# Side-chain replacements in a minibinder against a Streptomyces restriction endonuclease

The target is a restriction endonuclease from Streptomyces.

Target sequence: MASPLTHMSGDALHTYEPTDLDEMSPRQAVDAVTADIRDHHITVDGTGLLNATRHIDLLCHLAARMAADVEYQLAPNTAGLPPAEPLGESAGHVGRAIAHYTQALAPLITLTTTAQDTLQQKLDSLDHHSRLRIHLDDARRALAAARTALEVPRTPAAASAPTPAPLPAPAIRRRA

Starting binder sequence: HRSVPQLMNEVFEEFKVPAREYLPPDEAQMFIDELRELRDSGDPEWFVKVYKRAMRAVREGMAAQ

Computed backbone of the complex, before any changes:
Amino acid sequence: MASPLTHMSGDALHTYEPTDLDEMSPRQAVDAVTADIRDHHITVDGTGLLNATRHIDLLCHLAARMAADVEYQLAPNTAGLPPAEPLGESAGHVGRAIAHYTQALAPLITLTTTAQDTLQQKLDSLDHHSRLRIHLDDARRALAAARTALEVPRTPAAASAPTPAPLPAPAIRRRA
Amino acid sequence: HRSVPQLMNEVFEEFKVPAREYLPPDEAQMFIDELRELRDSGDPEWFVKVYKRAMRAVREGMAAQ
């Protein structure tokens, strides 16, 4: 099999626009960004710079979409979304991925614009490669944590279930 | 642009000359073996750290001559 059927793409690379995420569940959106990052490497060249900026754009859109989902989930009638606590935790991990991806920009830019002819330039390049790899690895781990947060309830559903008695009181958001 | 393995190899080959000239033979060989292992394992972070320590020793050897 040329590729898994995650997106029904066969051999095609997973390539998304930020607005594509709006048509997905939060879990699917995390998976889509993860696949885009996996399929579009951050090479030390113009292509890698383009991929980095695209991935930051996707991650920022994902975080903003999750924040909107939390707001919507706190309103009445929230069928179809994960509970607000897992969404908030997942968004926090996406925030860590953004931080690492943006911190990867400086070493990436330096590597693509700086000569590697002198011994000191070669040593500096090795340091920048290490910084770049560490940040990209940490971003991938943060995004994996974001995915995991969406699979595990923060509070058991039975424990957090509403206790509706027929009361004349207005609808109450006890965990605002 | 040169890859991480290419960069490490270029730095390693440039290191061997002053190491053999300015360090006691046993010490030179110790650093050469350690840097070779780190180059071959693909560990640029530790490679640079060990290289800097080794070059400090080389510079001290140069000053003593």

All structures and outcomes here are computed predictions, not experimental measurements.

## 1. Binder position 44

Problem: Would a variant with leucine in place of Pro44 engage the target better than the starting design?

Solution: No, they are predicted to bind about equally, so the start remains the current lead. Pro44, in helix 3, only grazes target Leu126 and Ser130. Leucine rests against both and reaches target His129 and Arg133, but binder Arg2 loses its salt bridge to target Asp117, possibly offsetting the added packing.

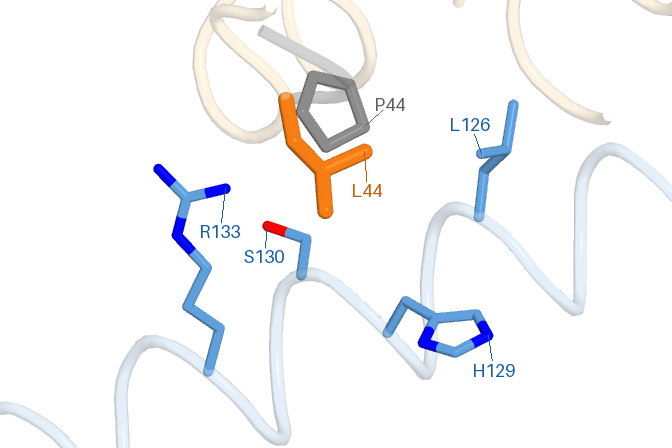
Leucine (orange) in place of Pro44 (gray), with target Leu126, His129, Ser130 and Arg133 in blue. The close-ups each come from a single predicted structure, whose polar contacts are dashed; the text goes by what most predictions agree on, which may be fewer bonds.

## 2. Binder position 45

Problem: Would valine in place of Glu45 make binding weaker or stronger?

Solution: Probably neither; predicted binding is roughly equal, and the lead stands. Glu45, in helix 3, skims target Ser130 and Ile134. Valine settles against Ser130, but trading a charge for this small nonpolar contact appears to add little.

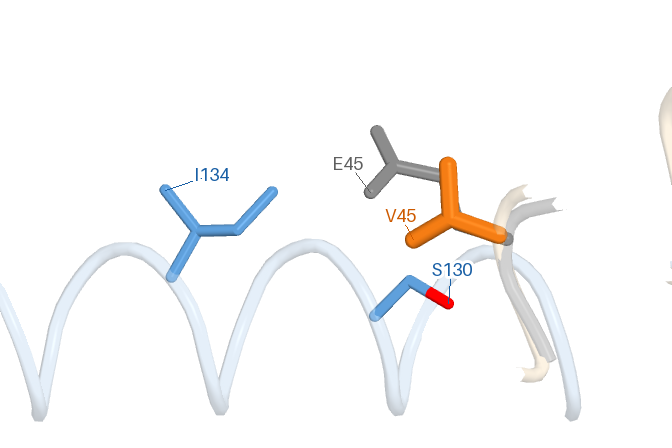
Valine in place of Glu45, beside target Ser130 and Ile134.

## 3. Binder position 47

Problem: Is arginine in place of Phe47 likely to strengthen binding?

Solution: No, it is predicted to weaken it greatly. Phe47, in helix 3, lies against target Leu126, whereas the arginine variant cannot be placed reliably on the target. A charged group is probably a poor substitute for an aromatic ring beside leucine. Phe47 stays.

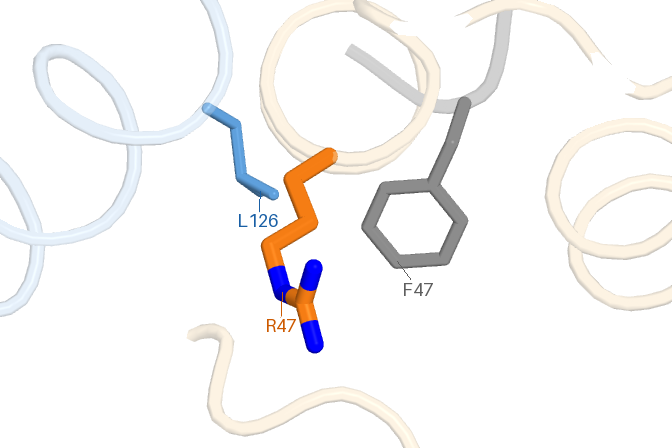
Arginine in place of Phe47, overlaid on the earlier pose, with target Leu126.

## 4. Binder position 51

Problem: Would passing over alanine in place of Tyr51 mean missing a better binder?

Solution: Yes, predicted binding is far better, and this variant becomes the current lead. Tyr51, in helix 3, presses on target Leu123, which alanine only brushes. Binder Glu14 now packs against target Lys122 and binder Met55 against target Leu119, although binder Arg2 loses its salt bridge to target Asp117. Removing the bulky ring may let the surrounding surfaces fit more closely.

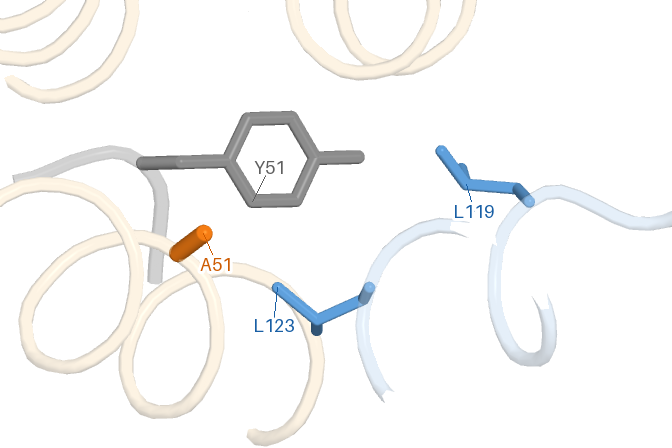
Alanine in place of Tyr51, beside target Leu119 and Leu123.

## 5. Binder position 7

Problem: What is the expected effect of serine in place of Leu7?

Solution: It is expected to diminish binding, so the lead is unchanged. Leu7, in helix 1, spans target Lys122 and Leu126. Serine keeps only the Leu126 contact, and is probably too short and polar to cover the lysine's hydrocarbon stem.

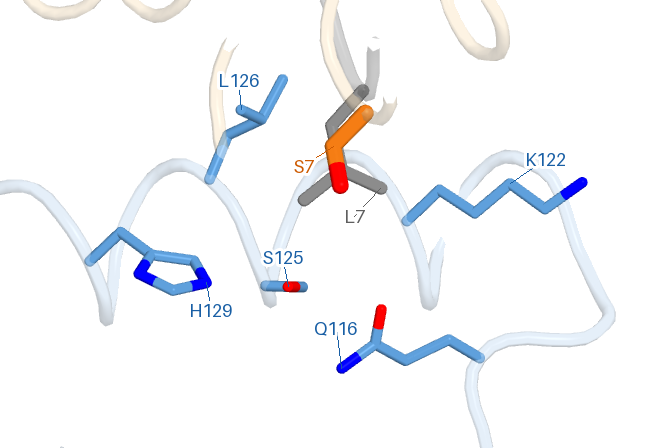
Serine in place of Leu7, near target Lys122, Ser125 and Leu126.

## 6. Binder position 11

Problem: With glutamate in place of Val11, do we lose affinity?

Solution: Yes, predicted affinity falls sharply. Val11, in helix 1, nestles among target Leu119, Lys122 and Leu126. The variant has no dependable bound structure, plausibly because burying a carboxylate between leucines costs more than the nearby lysine can repay. The lead keeps valine.

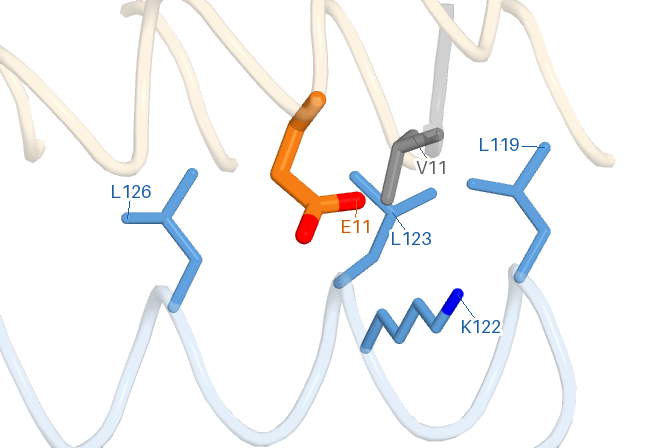
Glutamate in place of Val11, among target Leu119, Lys122, Leu123 and Leu126.

## 7. Binder position 7

Problem: Would a variant with aspartate in place of Leu7 be preferred over the current lead?

Solution: No, the lead is predicted to bind far better and stays. Aspartate retains contact with target Leu126 and hydrogen-bonds to Ser125, but gives up leucine's packing on Lys122. Binder His1 also leaves target Val44, and binder Arg2 loses its hydrogen bond to the target's Gln116 backbone. The new bond probably cannot pay for stripping water from a charge.

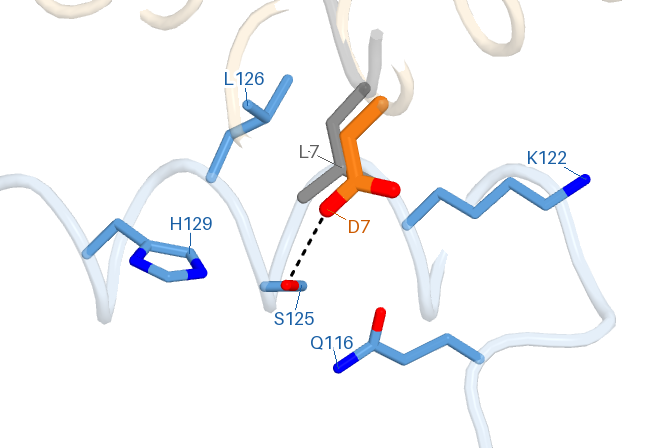
Aspartate in place of Leu7, near target Gln116, Lys122, Ser125 and Leu126.

## 8. Binder position 14

Problem: Would tyrosine in place of Glu14 make binding weaker or stronger?

Solution: Much weaker, according to the prediction. Glu14, in helix 1, lies along target Lys122 and forms a salt bridge with it. Tyrosine is bulkier and cannot supply that charge pairing, which may explain why the variant's binding position is uncertain. Glu14 is retained.

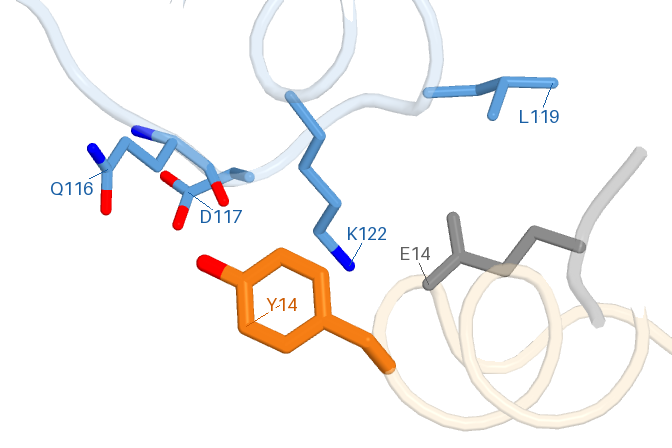
Tyrosine in place of Glu14, overlaid on the earlier pose, with target Leu119 and Lys122.

## 9. Binder position 8

Problem: Is isoleucine in place of Met8 likely to strengthen binding?

Solution: No, a large loss is predicted, so methionine stays. Met8, in helix 1, leans on target Leu126, while the variant yields no convincing complex. Both residues are hydrophobic, so shape may be the issue: isoleucine branches near the backbone and lacks methionine's flexible reach.

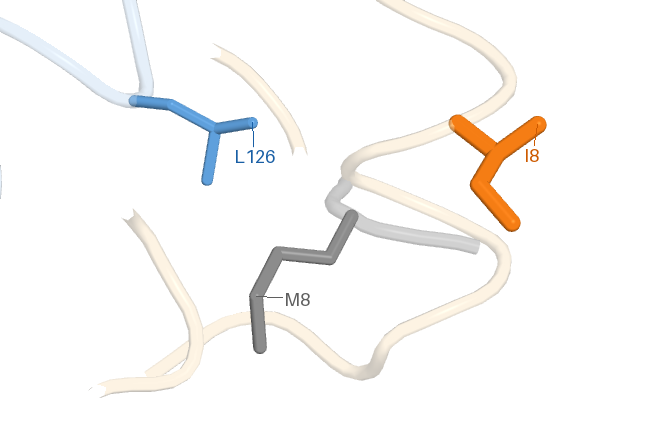
Isoleucine in place of Met8, overlaid on the earlier pose, with target Leu126.

## 10. Binder position 7

Problem: Would passing over asparagine in place of Leu7 mean missing a better binder?

Solution: No, predicted binding declines steeply, and the variant is dropped. Like aspartate, asparagine hydrogen-bonds to target Ser125 and touches Leu126 while losing Lys122. Since it is neutral, charge alone cannot explain the losses at this position; reduced nonpolar packing probably contributes.

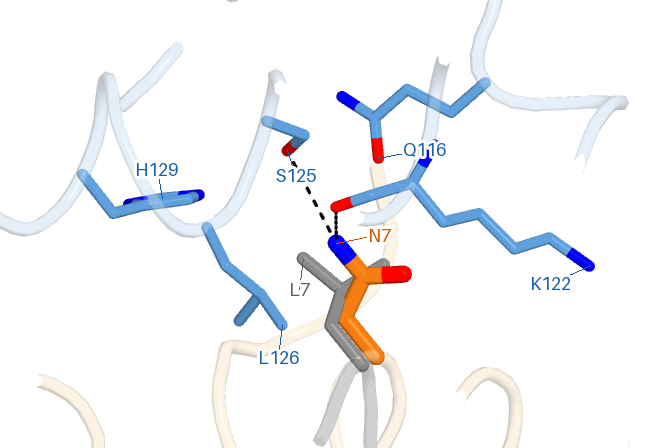
Asparagine in place of Leu7, near target Lys122, Ser125 and Leu126.

## 11. Binder position 7

Problem: What is the expected effect of tryptophan in place of Leu7?

Solution: It is expected to diminish binding greatly, so leucine remains. Tryptophan meets target Leu126, His129 and Ser130 but leaves Lys122, and the binder shifts. Its Pro5 and Pro44 reach target Arg133, while its His1 and Arg2 lose their respective holds on target Val44 and the Gln116 backbone. The ring seems too large for leucine's space.

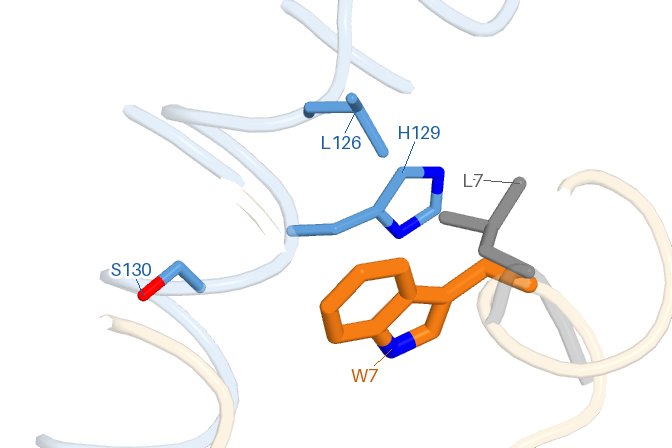
Tryptophan in place of Leu7, with the old binder overlaid on the new pose, near target Leu126, His129 and Ser130.

## 12. Binder position 45

Problem: With valine in place of Glu45, now alongside Ala51, do we lose affinity?

Solution: No, predicted affinity is about the same, and the lead stands. Glu45 here rests on target Ile134, whereas valine only grazes Ser130. Binder Arg2 gains packing on target Gln116 and a salt bridge to Asp117, and binder Val4 meets target Leu126, without evident net benefit.

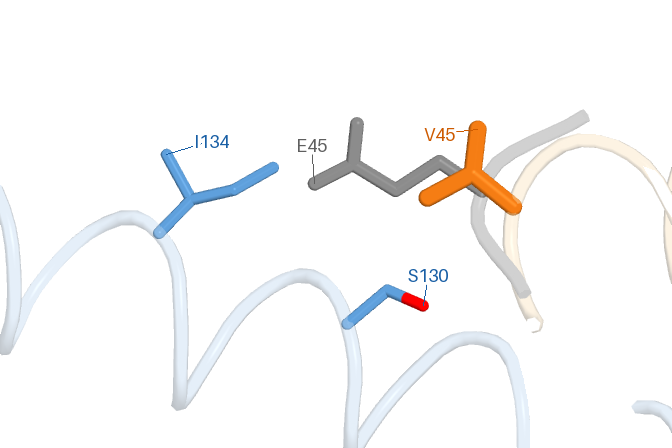
Valine in place of Glu45, beside target Ser130 and Ile134.

## 13. Binder position 10

Problem: Would a variant with asparagine in place of Glu10 be preferred over the current lead?

Solution: No, the lead is predicted to bind far better and is kept. Glu10, in helix 1, both packs against target Lys122 and pairs with its charge. The variant finds no reliable placement, suggesting that a shorter, neutral amide cannot do this job.

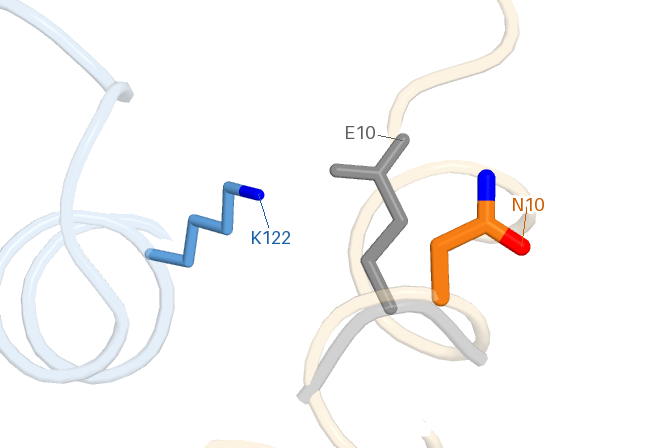
Asparagine in place of Glu10, overlaid on the earlier pose, with target Lys122.

## 14. Binder position 15

Problem: Would asparagine in place of Phe15 make binding weaker or stronger?

Solution: Far weaker is the prediction, so Phe15 stays. This helix 1 residue makes only glancing contact with target Leu119, yet the variant has no well-defined binding mode. That contact does not explain the loss; perhaps the ring supports the binder's own fold.

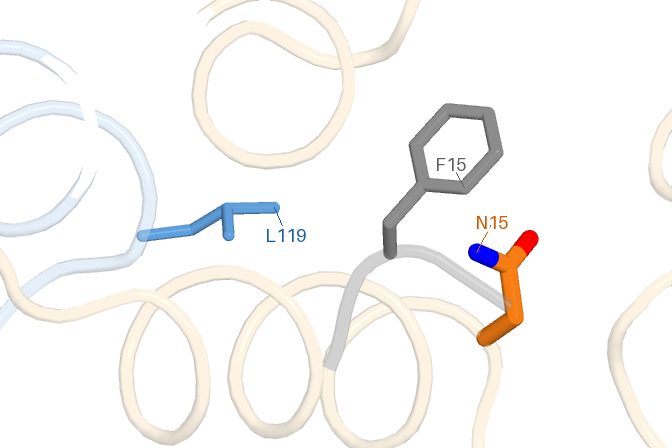
Asparagine in place of Phe15, overlaid on the earlier pose, with target Leu119.

## 15. Binder position 44

Problem: Is leucine in place of Pro44, now alongside Ala51, likely to strengthen binding?

Solution: Yes, stronger binding is predicted, and this variant becomes the current lead. Pro44 has no consistent target contact here, while leucine lies against target Leu126, His129, Ser130 and Arg133. Binder Arg2 gains packing on target Gln116, and binder His1 leaves target Val44. Leucine makes the same contacts as in variant 1, so its benefit apparently depends on Ala51, perhaps through a closer fit of helix 3.

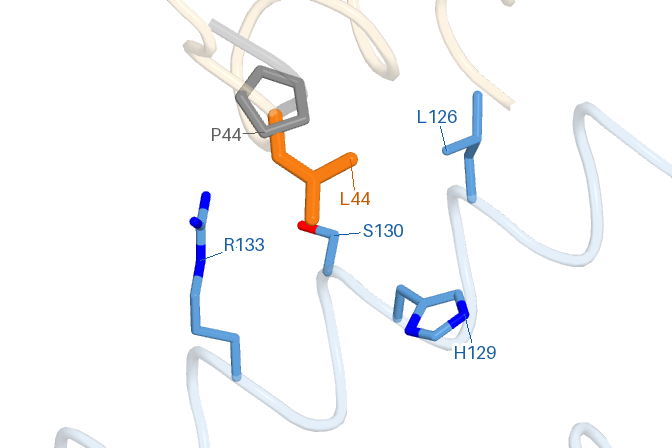
Leucine in place of Pro44, beside target Leu126, His129, Ser130 and Arg133.

## 16. Binder position 2

Problem: Would passing over tyrosine in place of Arg2 mean missing a better binder?

Solution: No, it is predicted to bind about the same, so the lead holds. Arg2, in the opening loop, rests on target Gln116 and hydrogen-bonds to its backbone, but sits near the similarly charged Lys122. Tyrosine merely brushes target Gln116 and His129. Relief from repulsion may balance the lost contacts.

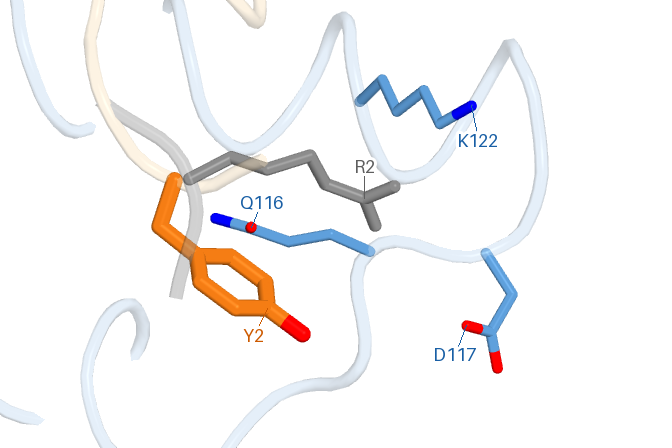
Tyrosine in place of Arg2, near target Gln116, Asp117 and Lys122.

## 17. Binder position 2

Problem: What is the expected effect of lysine in place of Arg2?

Solution: Essentially none is expected, and arginine stays. Lysine loses arginine's packing on target Gln116 but still hydrogen-bonds to that residue and keeps a positive charge near target Lys122. Binder His1 picks up target Thr112. Together with the tyrosine result, this suggests a tolerant position.

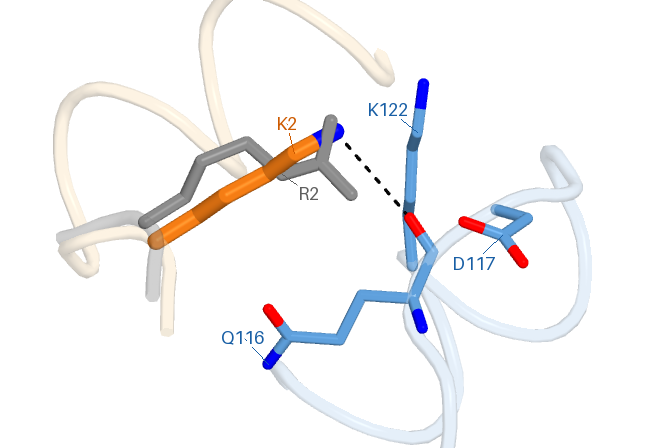
Lysine in place of Arg2, near target Gln116, Asp117 and Lys122.

## What the predictions favor

The best design overall carries alanine in place of Tyr51 and leucine in place of Pro44. It is predicted to bind far better than the start, with a confidently modelled interface.

Final binder sequence: HRSVPQLMNEVFEEFKVPAREYLPPDEAQMFIDELRELRDSGDLEWFVKVAKRAMRAVREGMAAQ

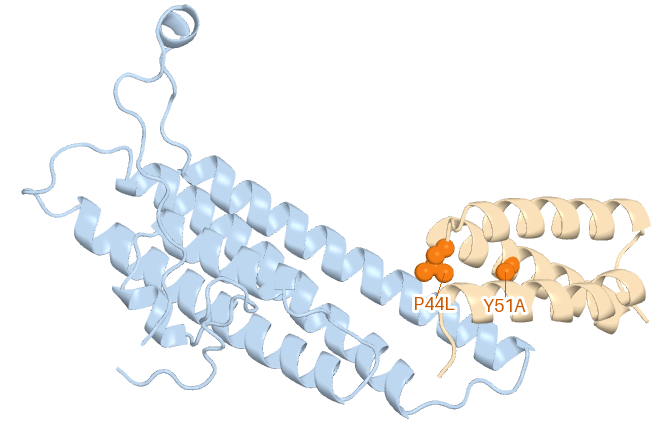
The final complex, with the target pale blue, the binder pale orange, and the replacements Leu44 and Ala51 as orange spheres.

The predictions favor well-fitted hydrophobic side chains over the target's helical strip of Leu119, Leu123 and Leu126. Binder Leu7, Met8, Val11 and Phe47 converge on Leu126, and every replacement tried at those positions lowers predicted binding. Target Lys122 is best served by glutamates at both binder positions 10 and 14.

On the binder's helix 3, the favored pairing is a small alanine at 51 with a leucine at 44. Binder Val48 and Met55 add packing, Lys52 forms a salt bridge with target Asp127, and binder Arg59 hydrogen-bonds to target Gln120, though no variant tests these. Positions 2 and 45 tolerate the replacements tried.

The predictions argue against polar or charged groups in the hydrophobic patch, even when they gain a hydrogen bond. They also disfavor bulky rings at binder positions 7 and 51, isoleucine at 8, and treating Phe15 as expendable because it hardly meets the target.